The target was a cation transporter from unclassified Lachnospiraceae, or possibly one domain of it. Its binding site combined a largely hydrophobic helical patch with neighbouring strands and acidic loops.

Target sequence: MKKTFILEDLDCAHCAQKIEDKVASFDGVSNCKVTFLTQKLVYDVEDDKDKEVEEKMRKFVKETEPDVTVKKA

The binder was a 113-residue nanobody (VHH) with the starting sequence: QVQLVESGGGLVQPGRSLRLSCAASGYAVSEHSMAWYRQAPGKQRELVASIFRRGSTAYADSVKGRFTISRDNGKNTVYLQMNSLKPEDTAVYYCNVLHSSYWGQGTQVTVSS

Folding the sequences together gives this model.
């Protein structure tokens, strides 16, 4: 399934790349892209891993970019 | 209740510059991420520049280095400085809150020799 999130207050392109690389590494994730211009995180995830991947993504963003709020688009 | 009015468009030769303005009412431009979009005939509207709440900016690759987004919080206005204009920049330009679905009339920019 395709998932889209807004990374509200994401404020640098390097930070966008870090999040993209980390989320792309999660098991069950494909086609992961973070676009700094739009502040969007988009990925495809296996249906049975959707919640696990979202939890790991939210944890990583909170740990590495505490000023960013993850909102479902 | 929110109103955004774009202005400053026109017909210019390639290589010239224009500055677009977006006057907002209904809320403060400083409290939102603001963006400029454009739509050429027969194409989908595309985002070309963003200025985020904390002041950082981002640009589409097609305009990077040529366009500069800025804002003046005292005038409640967002700007797009467009330098080195090319015929492919021809479009109606719109400003908006990033990801908002409300659209004004826009301002036409035509780059033609």
């Amino acid at each position: 399934m395709k998932k889209t999130f807004i990374l509200e207050d994401l404020d640098c392109a390097h930070c966008a790349q870090k999040i993209e690389d980390k989320v792309a590494s999660f098991d069950g994730v494909s086609n992961c892209k973070v676009t700094f211009l739009t502040q969007k995180l988009v990925y495809d995830v296996e249906d049975d891993k959707d919640k696990e991947v979202e939890e790991k993504m939210r944890k990583f963003v909170k740990e590495t970019e505490p000023d960013v709020t993850v909102k479902k688009a | 209740q929110v109103q955004l009015v774009e202005s400053g468009g026109g017909l210019v030769q390639p290589g010239r510059s224009l500055r677009l303005s977006c006057a907002a009412s209904g809320y403060a431009v400083s409290e939102h991420s603001m963006a400029w979009y454009r739509q050429a005939p027969g194409k989908q509207r595309e985002l070309v520049a963003s200025i985020f709440r904390r002041g950082s900016t981002a640009y589409a690759d097609s305009v990077k280095g040529r366009f500069t987004i800025s804002r003046d919080n005292g005038k409640n206005t967002v700007y797009l400085q467009m330098n080195s204009l090319k015929p492919e920049d021809t479009a109606v330009y719109y400003c908006n809150v990033l990801h908002s679905s409300y659209w004004g009339q826009g301002t036409q920019v035509t780059v033609s020799s």

Numbering is sequential along each chain and follows no antibody scheme. The target site comprised helical F36, L37 and T38, strand residues I6, E8 and Q39, and loop residues D9, L10, D11 and D67. All structures were computed rather than measured, and every binding outcome is a prediction drawn from them. Each design introduced swaps into the incumbent, the best binder up to that point.

## Design 1

The S33Y variant was predicted to leave the binder much less able to bind the target. In CDR1, S33 had only grazed target Q39, and with tyrosine the complex could not be modelled reliably. The position probably lacked room for an aromatic ring.

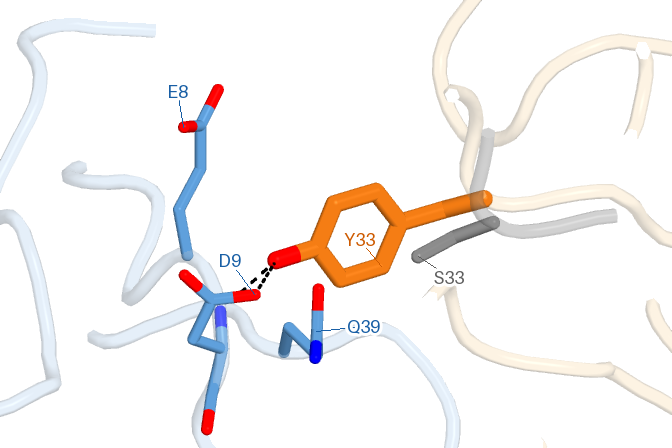
S33Y is shown with target E8, D9 and Q39, with the old side chain gray, the new one orange and target residues blue. Dashes in these pictures mark polar contacts in a single prediction; the text goes by what most predictions agree on, which may be fewer bonds.

## Design 2

The A58W swap severely compromised predicted affinity. The methyl group of A58, in CDR2, had rested against target F36 and L37, whereas the variant found no dependable placement. Although hydrophobic, tryptophan was probably too large for this close approach.

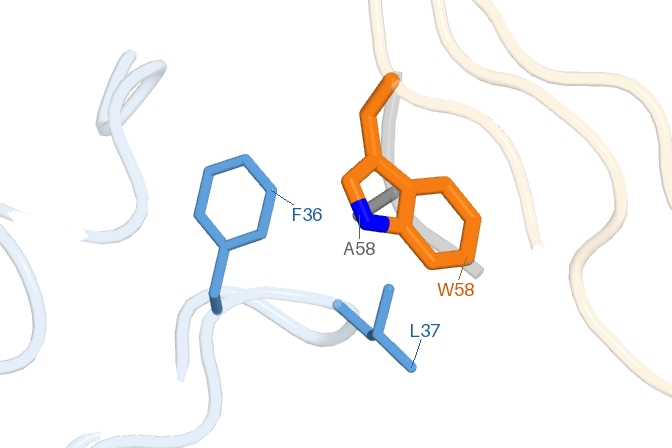
A58W is shown with target F36 and L37.

## Design 3

H99D yielded a far looser binder in the model. In CDR3, H99 had lain against target I6, T38 and K40 and hydrogen-bonded to the T38 backbone. The variant's contacts were unresolved, but a short carboxylate would plausibly be a poor replacement for a ring beside nonpolar I6.

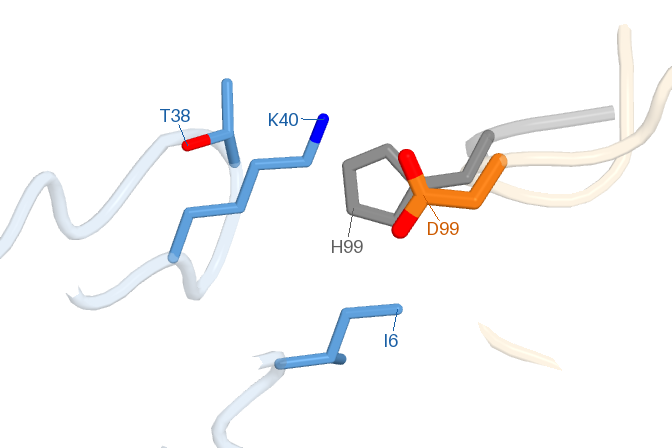
H99D is shown with target I6, T38 and K40.

## Design 4

With F52Y+S56K+T57I, the binder was expected to bind much more loosely. Within CDR2, F52 had nestled against target F36, L37 and Q39, S56 had met target D11, and T57 had brushed F36. No credible complex emerged, and the loss could not be assigned to one swap.

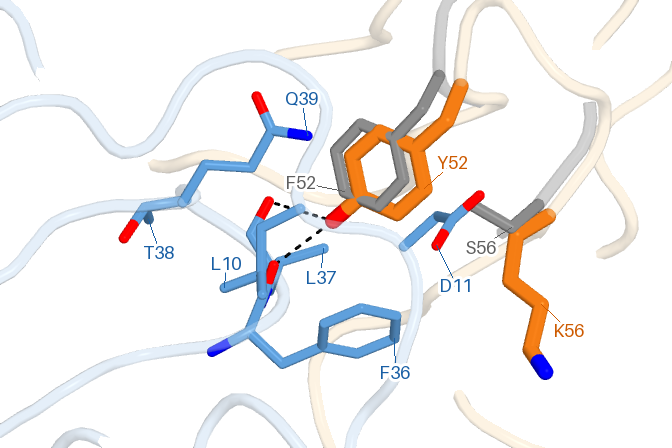
F52Y+S56K is shown with target L10, D11 and F36 through Q39.

## Design 5

Introduced into the incumbent, Y59F did not appreciably alter predicted binding. Both rings at this CDR2 position only skimmed target L37, suggesting that the hydroxyl contributed little. The swap was not retained.

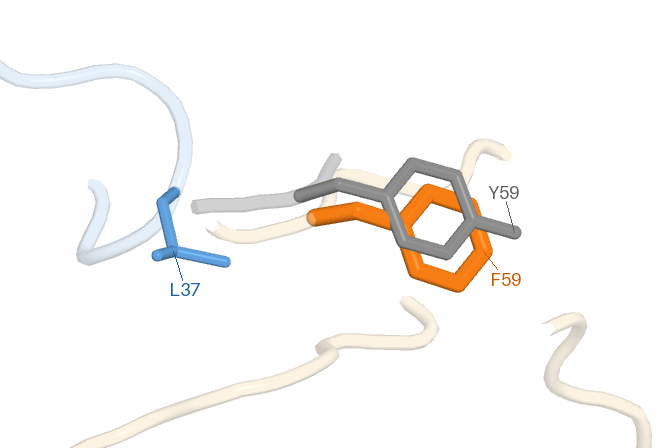
Y59F is shown with target L37.

## Design 6

Between the incumbent and F52L+R53Y+S56A, the better predicted binder was by far the incumbent. These CDR2 swaps removed the ring beside the target helix, the charge that formed a salt bridge with target D9, and the hydroxyl near target D11. Any of these losses might explain why the variant had no clear binding mode.

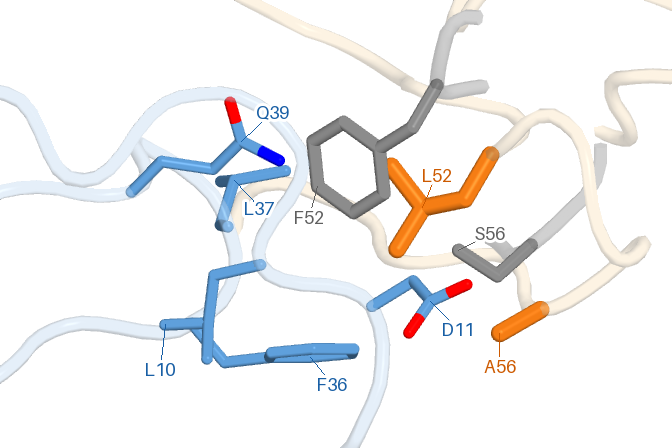
F52L+S56A is shown with target L10, D11, F36, L37 and Q39.

## Design 7

F52Y alone was predicted to leave the binder less able to bind. The fit of phenylalanine against target F36, L37 and Q39 gave way to an uncertain arrangement. Tyrosine adds only a hydroxyl, which may have been crowded or costly to bury there.

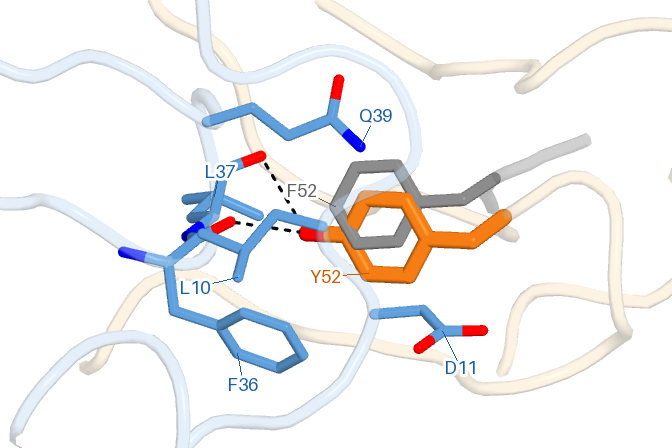
F52Y is shown with target L10, D11, F36, L37 and Q39.

## Design 8

The F52I swap compromised computed affinity, and no trustworthy contacts replaced those with target F36, L37 and Q39. Isoleucine is nonpolar but branches close to the backbone and lacks a flat face, so hydrophobicity alone appeared insufficient.

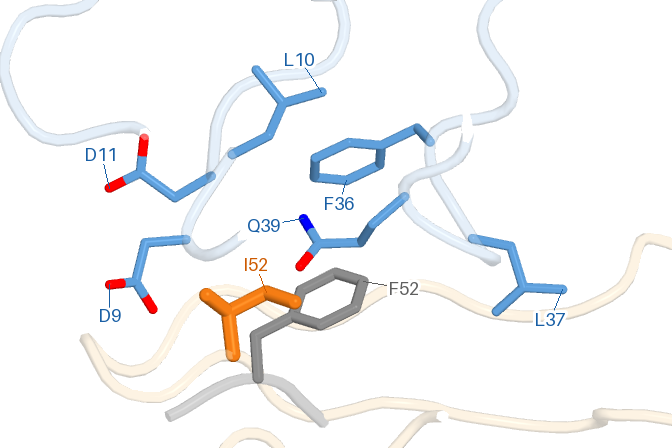
F52I is shown with target D9 through D11, F36, L37 and Q39.

## Design 9

H99W yielded a looser predicted binder. Histidine had combined contact with target I6, T38 and K40 with a backbone hydrogen bond, while the variant could not be placed with confidence. Tryptophan can also donate a hydrogen bond, but its larger ring may not have fitted the same geometry.

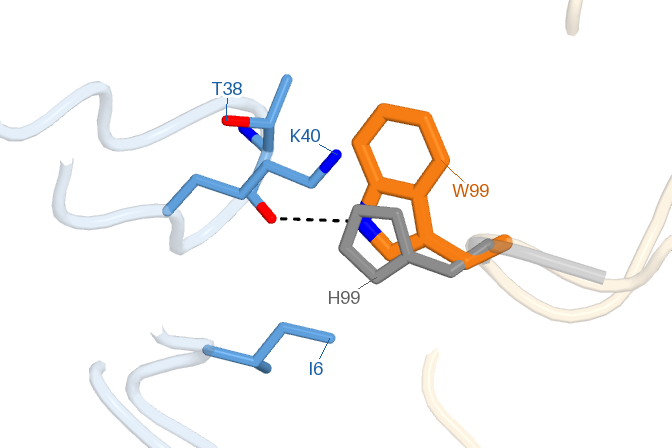
H99W is shown with target I6, T38 and K40.

## Design 10

With S33G+S56T+Y59V, the binder was modelled to bind more tightly, and this design became the incumbent. G33 made no persistent target contact where serine had grazed target Q39. T56 preserved the contact with target D11, and V59, like tyrosine, only skimmed target L37. Elsewhere, binder H99 gained a hydrogen bond to Q39. Removing the serine side chain may have made room for that bond, but no swap was tested separately.

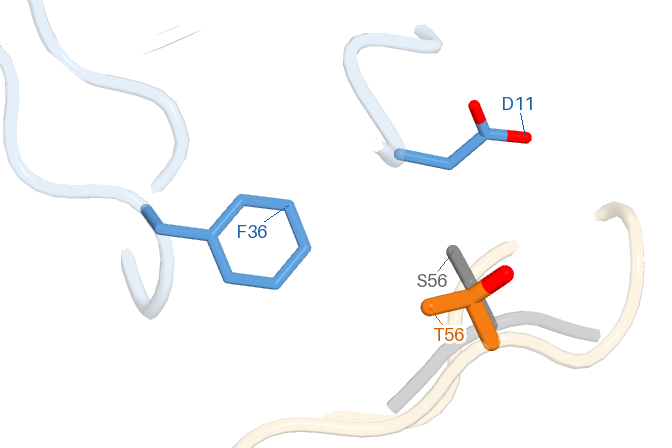
S56T is shown with target D11 and F36.

## Design 11

Placed in the new incumbent, A58M greatly impaired predicted binding. Alanine had still sat against target F36 and L37, and methionine left the binder's orientation undetermined. Together with A58W, this suggested a space too shallow even for a flexible hydrophobic chain.

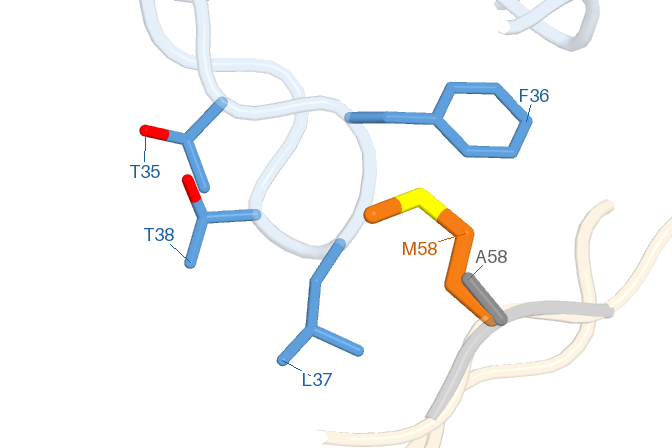
A58M is overlaid on the earlier design's pose, with target T35 through T38.

## Design 12

Of the incumbent and F52W+R54N+T56N, the prediction strongly favored the incumbent. There, F52 lay against target D11, F36 and Q39, and T56 against D11. R54, also in CDR2, formed salt bridges with target D11 and D67 and a hydrogen bond to the D9 backbone. The variant gave no reliable complex. Lost positive charge and added bulk at position 52 were both plausible causes.

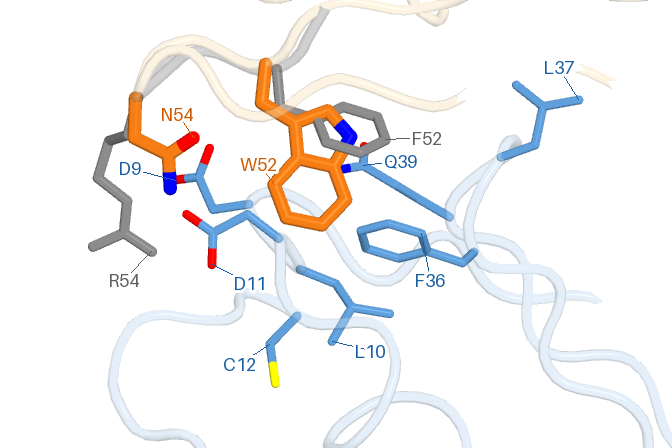
F52W+R54N is overlaid on the earlier design's pose, with target D9 through C12, F36, L37 and Q39.

## Design 13

The H32F+T56S+H99K variant was expected to be much less able to bind. H32, in CDR1, had lightly touched target E8, and T56 had met target D11. H99 had leaned on target I6 while hydrogen-bonding to Q39 and the T38 backbone. The new contacts were indeterminate. Lysine may have failed to reproduce histidine's geometry, although the other swaps could have contributed.

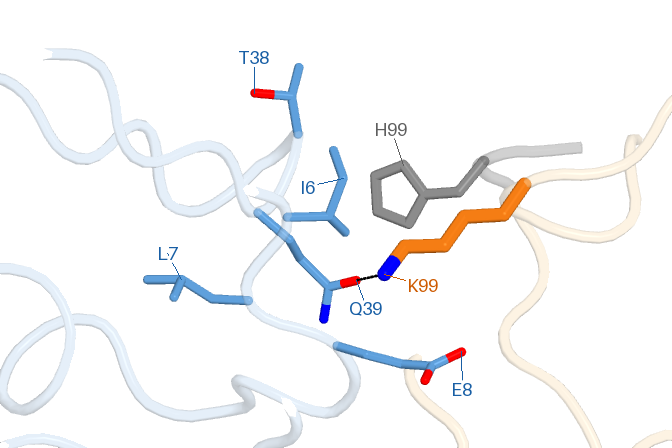
H99K is shown with target I6, L7, E8, T38 and Q39.

## Design 14

F52N+A58K+L98F sharply compromised modelled affinity, leaving no convincing arrangement of the chains. Binder F52 and A58 had both contacted target F36, while L98, in CDR3, had brushed target Q39. Polar and charged groups probably suited the hydrophobic patch poorly, and the effect of L98F remained unknown.

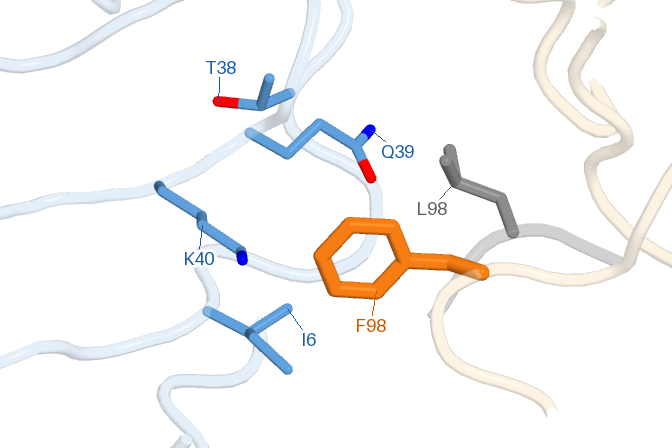
L98F is overlaid on the earlier design's pose, with target I6, T38, Q39 and K40.

## Design 15

S50Y+F52M+A58Y yielded a far looser predicted binder with no well-defined placement. In CDR2, S50 had hydrogen-bonded to the backbone of target L37, while F52 and A58 had flanked target F36. The tyrosines probably crowded the helix, consistent with earlier enlargements at position 58, and losing the F52 ring may have added to the cost.

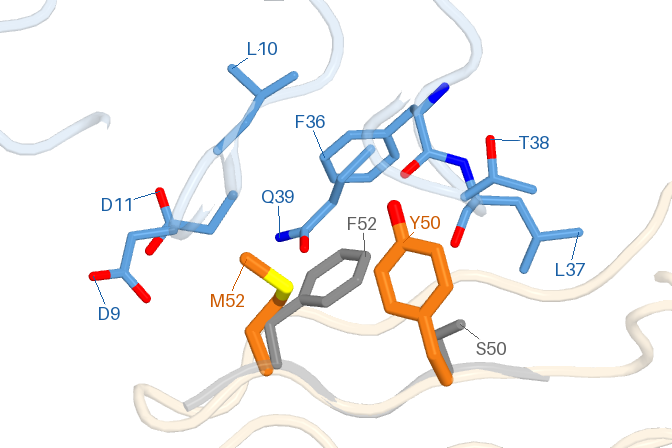
S50Y+F52M is overlaid on the earlier design's pose, with target D9 through D11 and F36 through Q39.

## Design 16

With S50A, the binder was predicted to bind much more tightly, and the swap was carried forward. Alanine gave up the hydrogen bond to the target L37 backbone and made only glancing contact with that residue. Meanwhile, binder H32 gained a hydrogen bond to target E8, and binder R54 lost its bond to the target D9 backbone.

These exchanges did not readily explain so large a gain. A buried hydroxyl must give up its bonds to water, so serine may have cost more than it returned, or the smaller alanine may have let the binder settle differently.

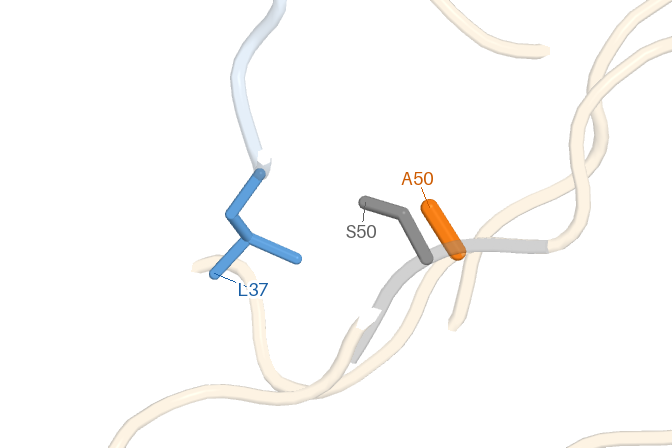
S50A is shown with target L37.

## Design 17

Introduced into this incumbent, A50S+R53P+H99S heavily impaired computed binding, and the interface became uncertain. A50S restored the serine beside target L37, undoing the preceding swap. Proline could not keep the salt bridge from R53 to target D9, and S99 lacked the ring that had met target I6 and hydrogen-bonded to Q39. Each change could have contributed.

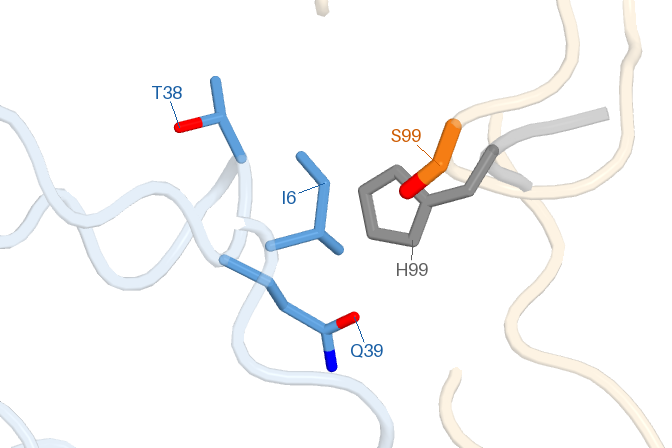
H99S is shown with target I6, T38 and Q39.

## Design 18

Between the incumbent and F52L, the better predicted binder was the incumbent, by a wide margin. Phenylalanine had spanned target D11, F36 and Q39, whereas leucine supported no dependable model of the complex. As with F52I, an aliphatic side chain seemed unable to replace the flat ring.

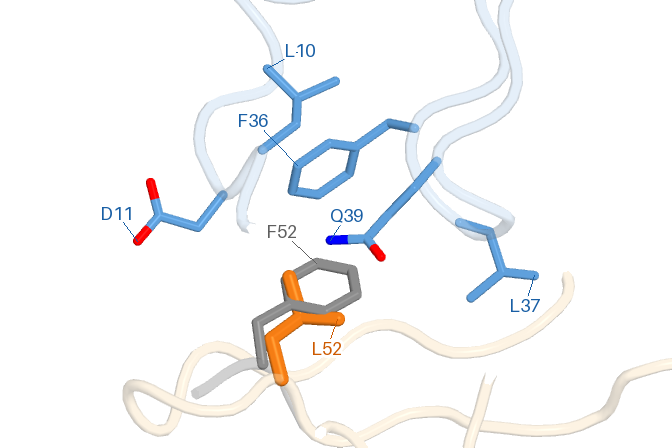
F52L is shown with target L10, D11, F36, L37 and Q39.

## The resulting binder

The best design carried S33G+S50A+S56T+Y59V. It was predicted to bind far better than the starting nanobody, although its interface was modelled with only moderate confidence.

Final sequence: QVQLVESGGGLVQPGRSLRLSCAASGYAVSEHGMAWYRQAPGKQRELVAAIFRRGTTAVADSVKGRFTISRDNGKNTVYLQMNSLKPEDTAVYYCNVLHSSYWGQGTQVTVSS

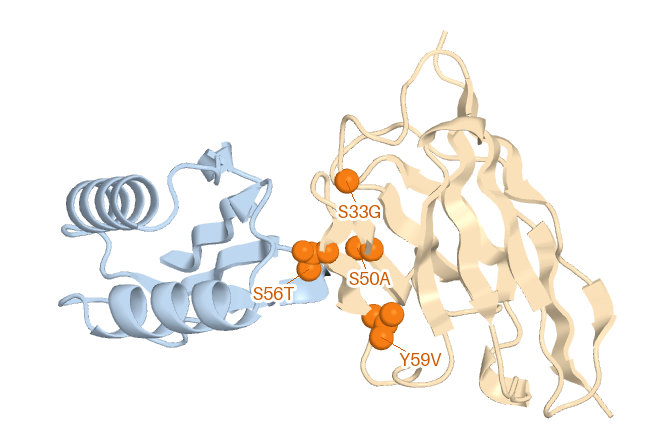
The whole final complex is shown with the target pale blue, the binder pale orange and side chains that differ from the start as orange spheres.

## What the predictions favored

Against the target's helical patch, the predictions favored a close-fitting nonpolar surface, supplied by binder F52, A58 and the unvaried framework residue L47. Position 52 preferred phenylalanine to tyrosine, isoleucine or leucine. Position 58 preferred alanine to methionine or tryptophan, and alanine surpassed serine at position 50 despite forfeiting a hydrogen bond.

Around that patch, the best model paired binder R53 with target D9 and binder R54 with target D11 and D67, suggesting that the acidic loops suit positive side chains, though neither arginine was swapped alone. Binder H99 contacted target I6 and hydrogen-bonded to Q39, while binder H32 bonded to target E8. Binder T56, against target D11, was favored only as part of a set with G33 and V59.

The predictions argued for keeping the F52 and H99 rings, and against bulk at binder positions 33 and 58 or, more tentatively, removing positive charge opposite the acidic loops.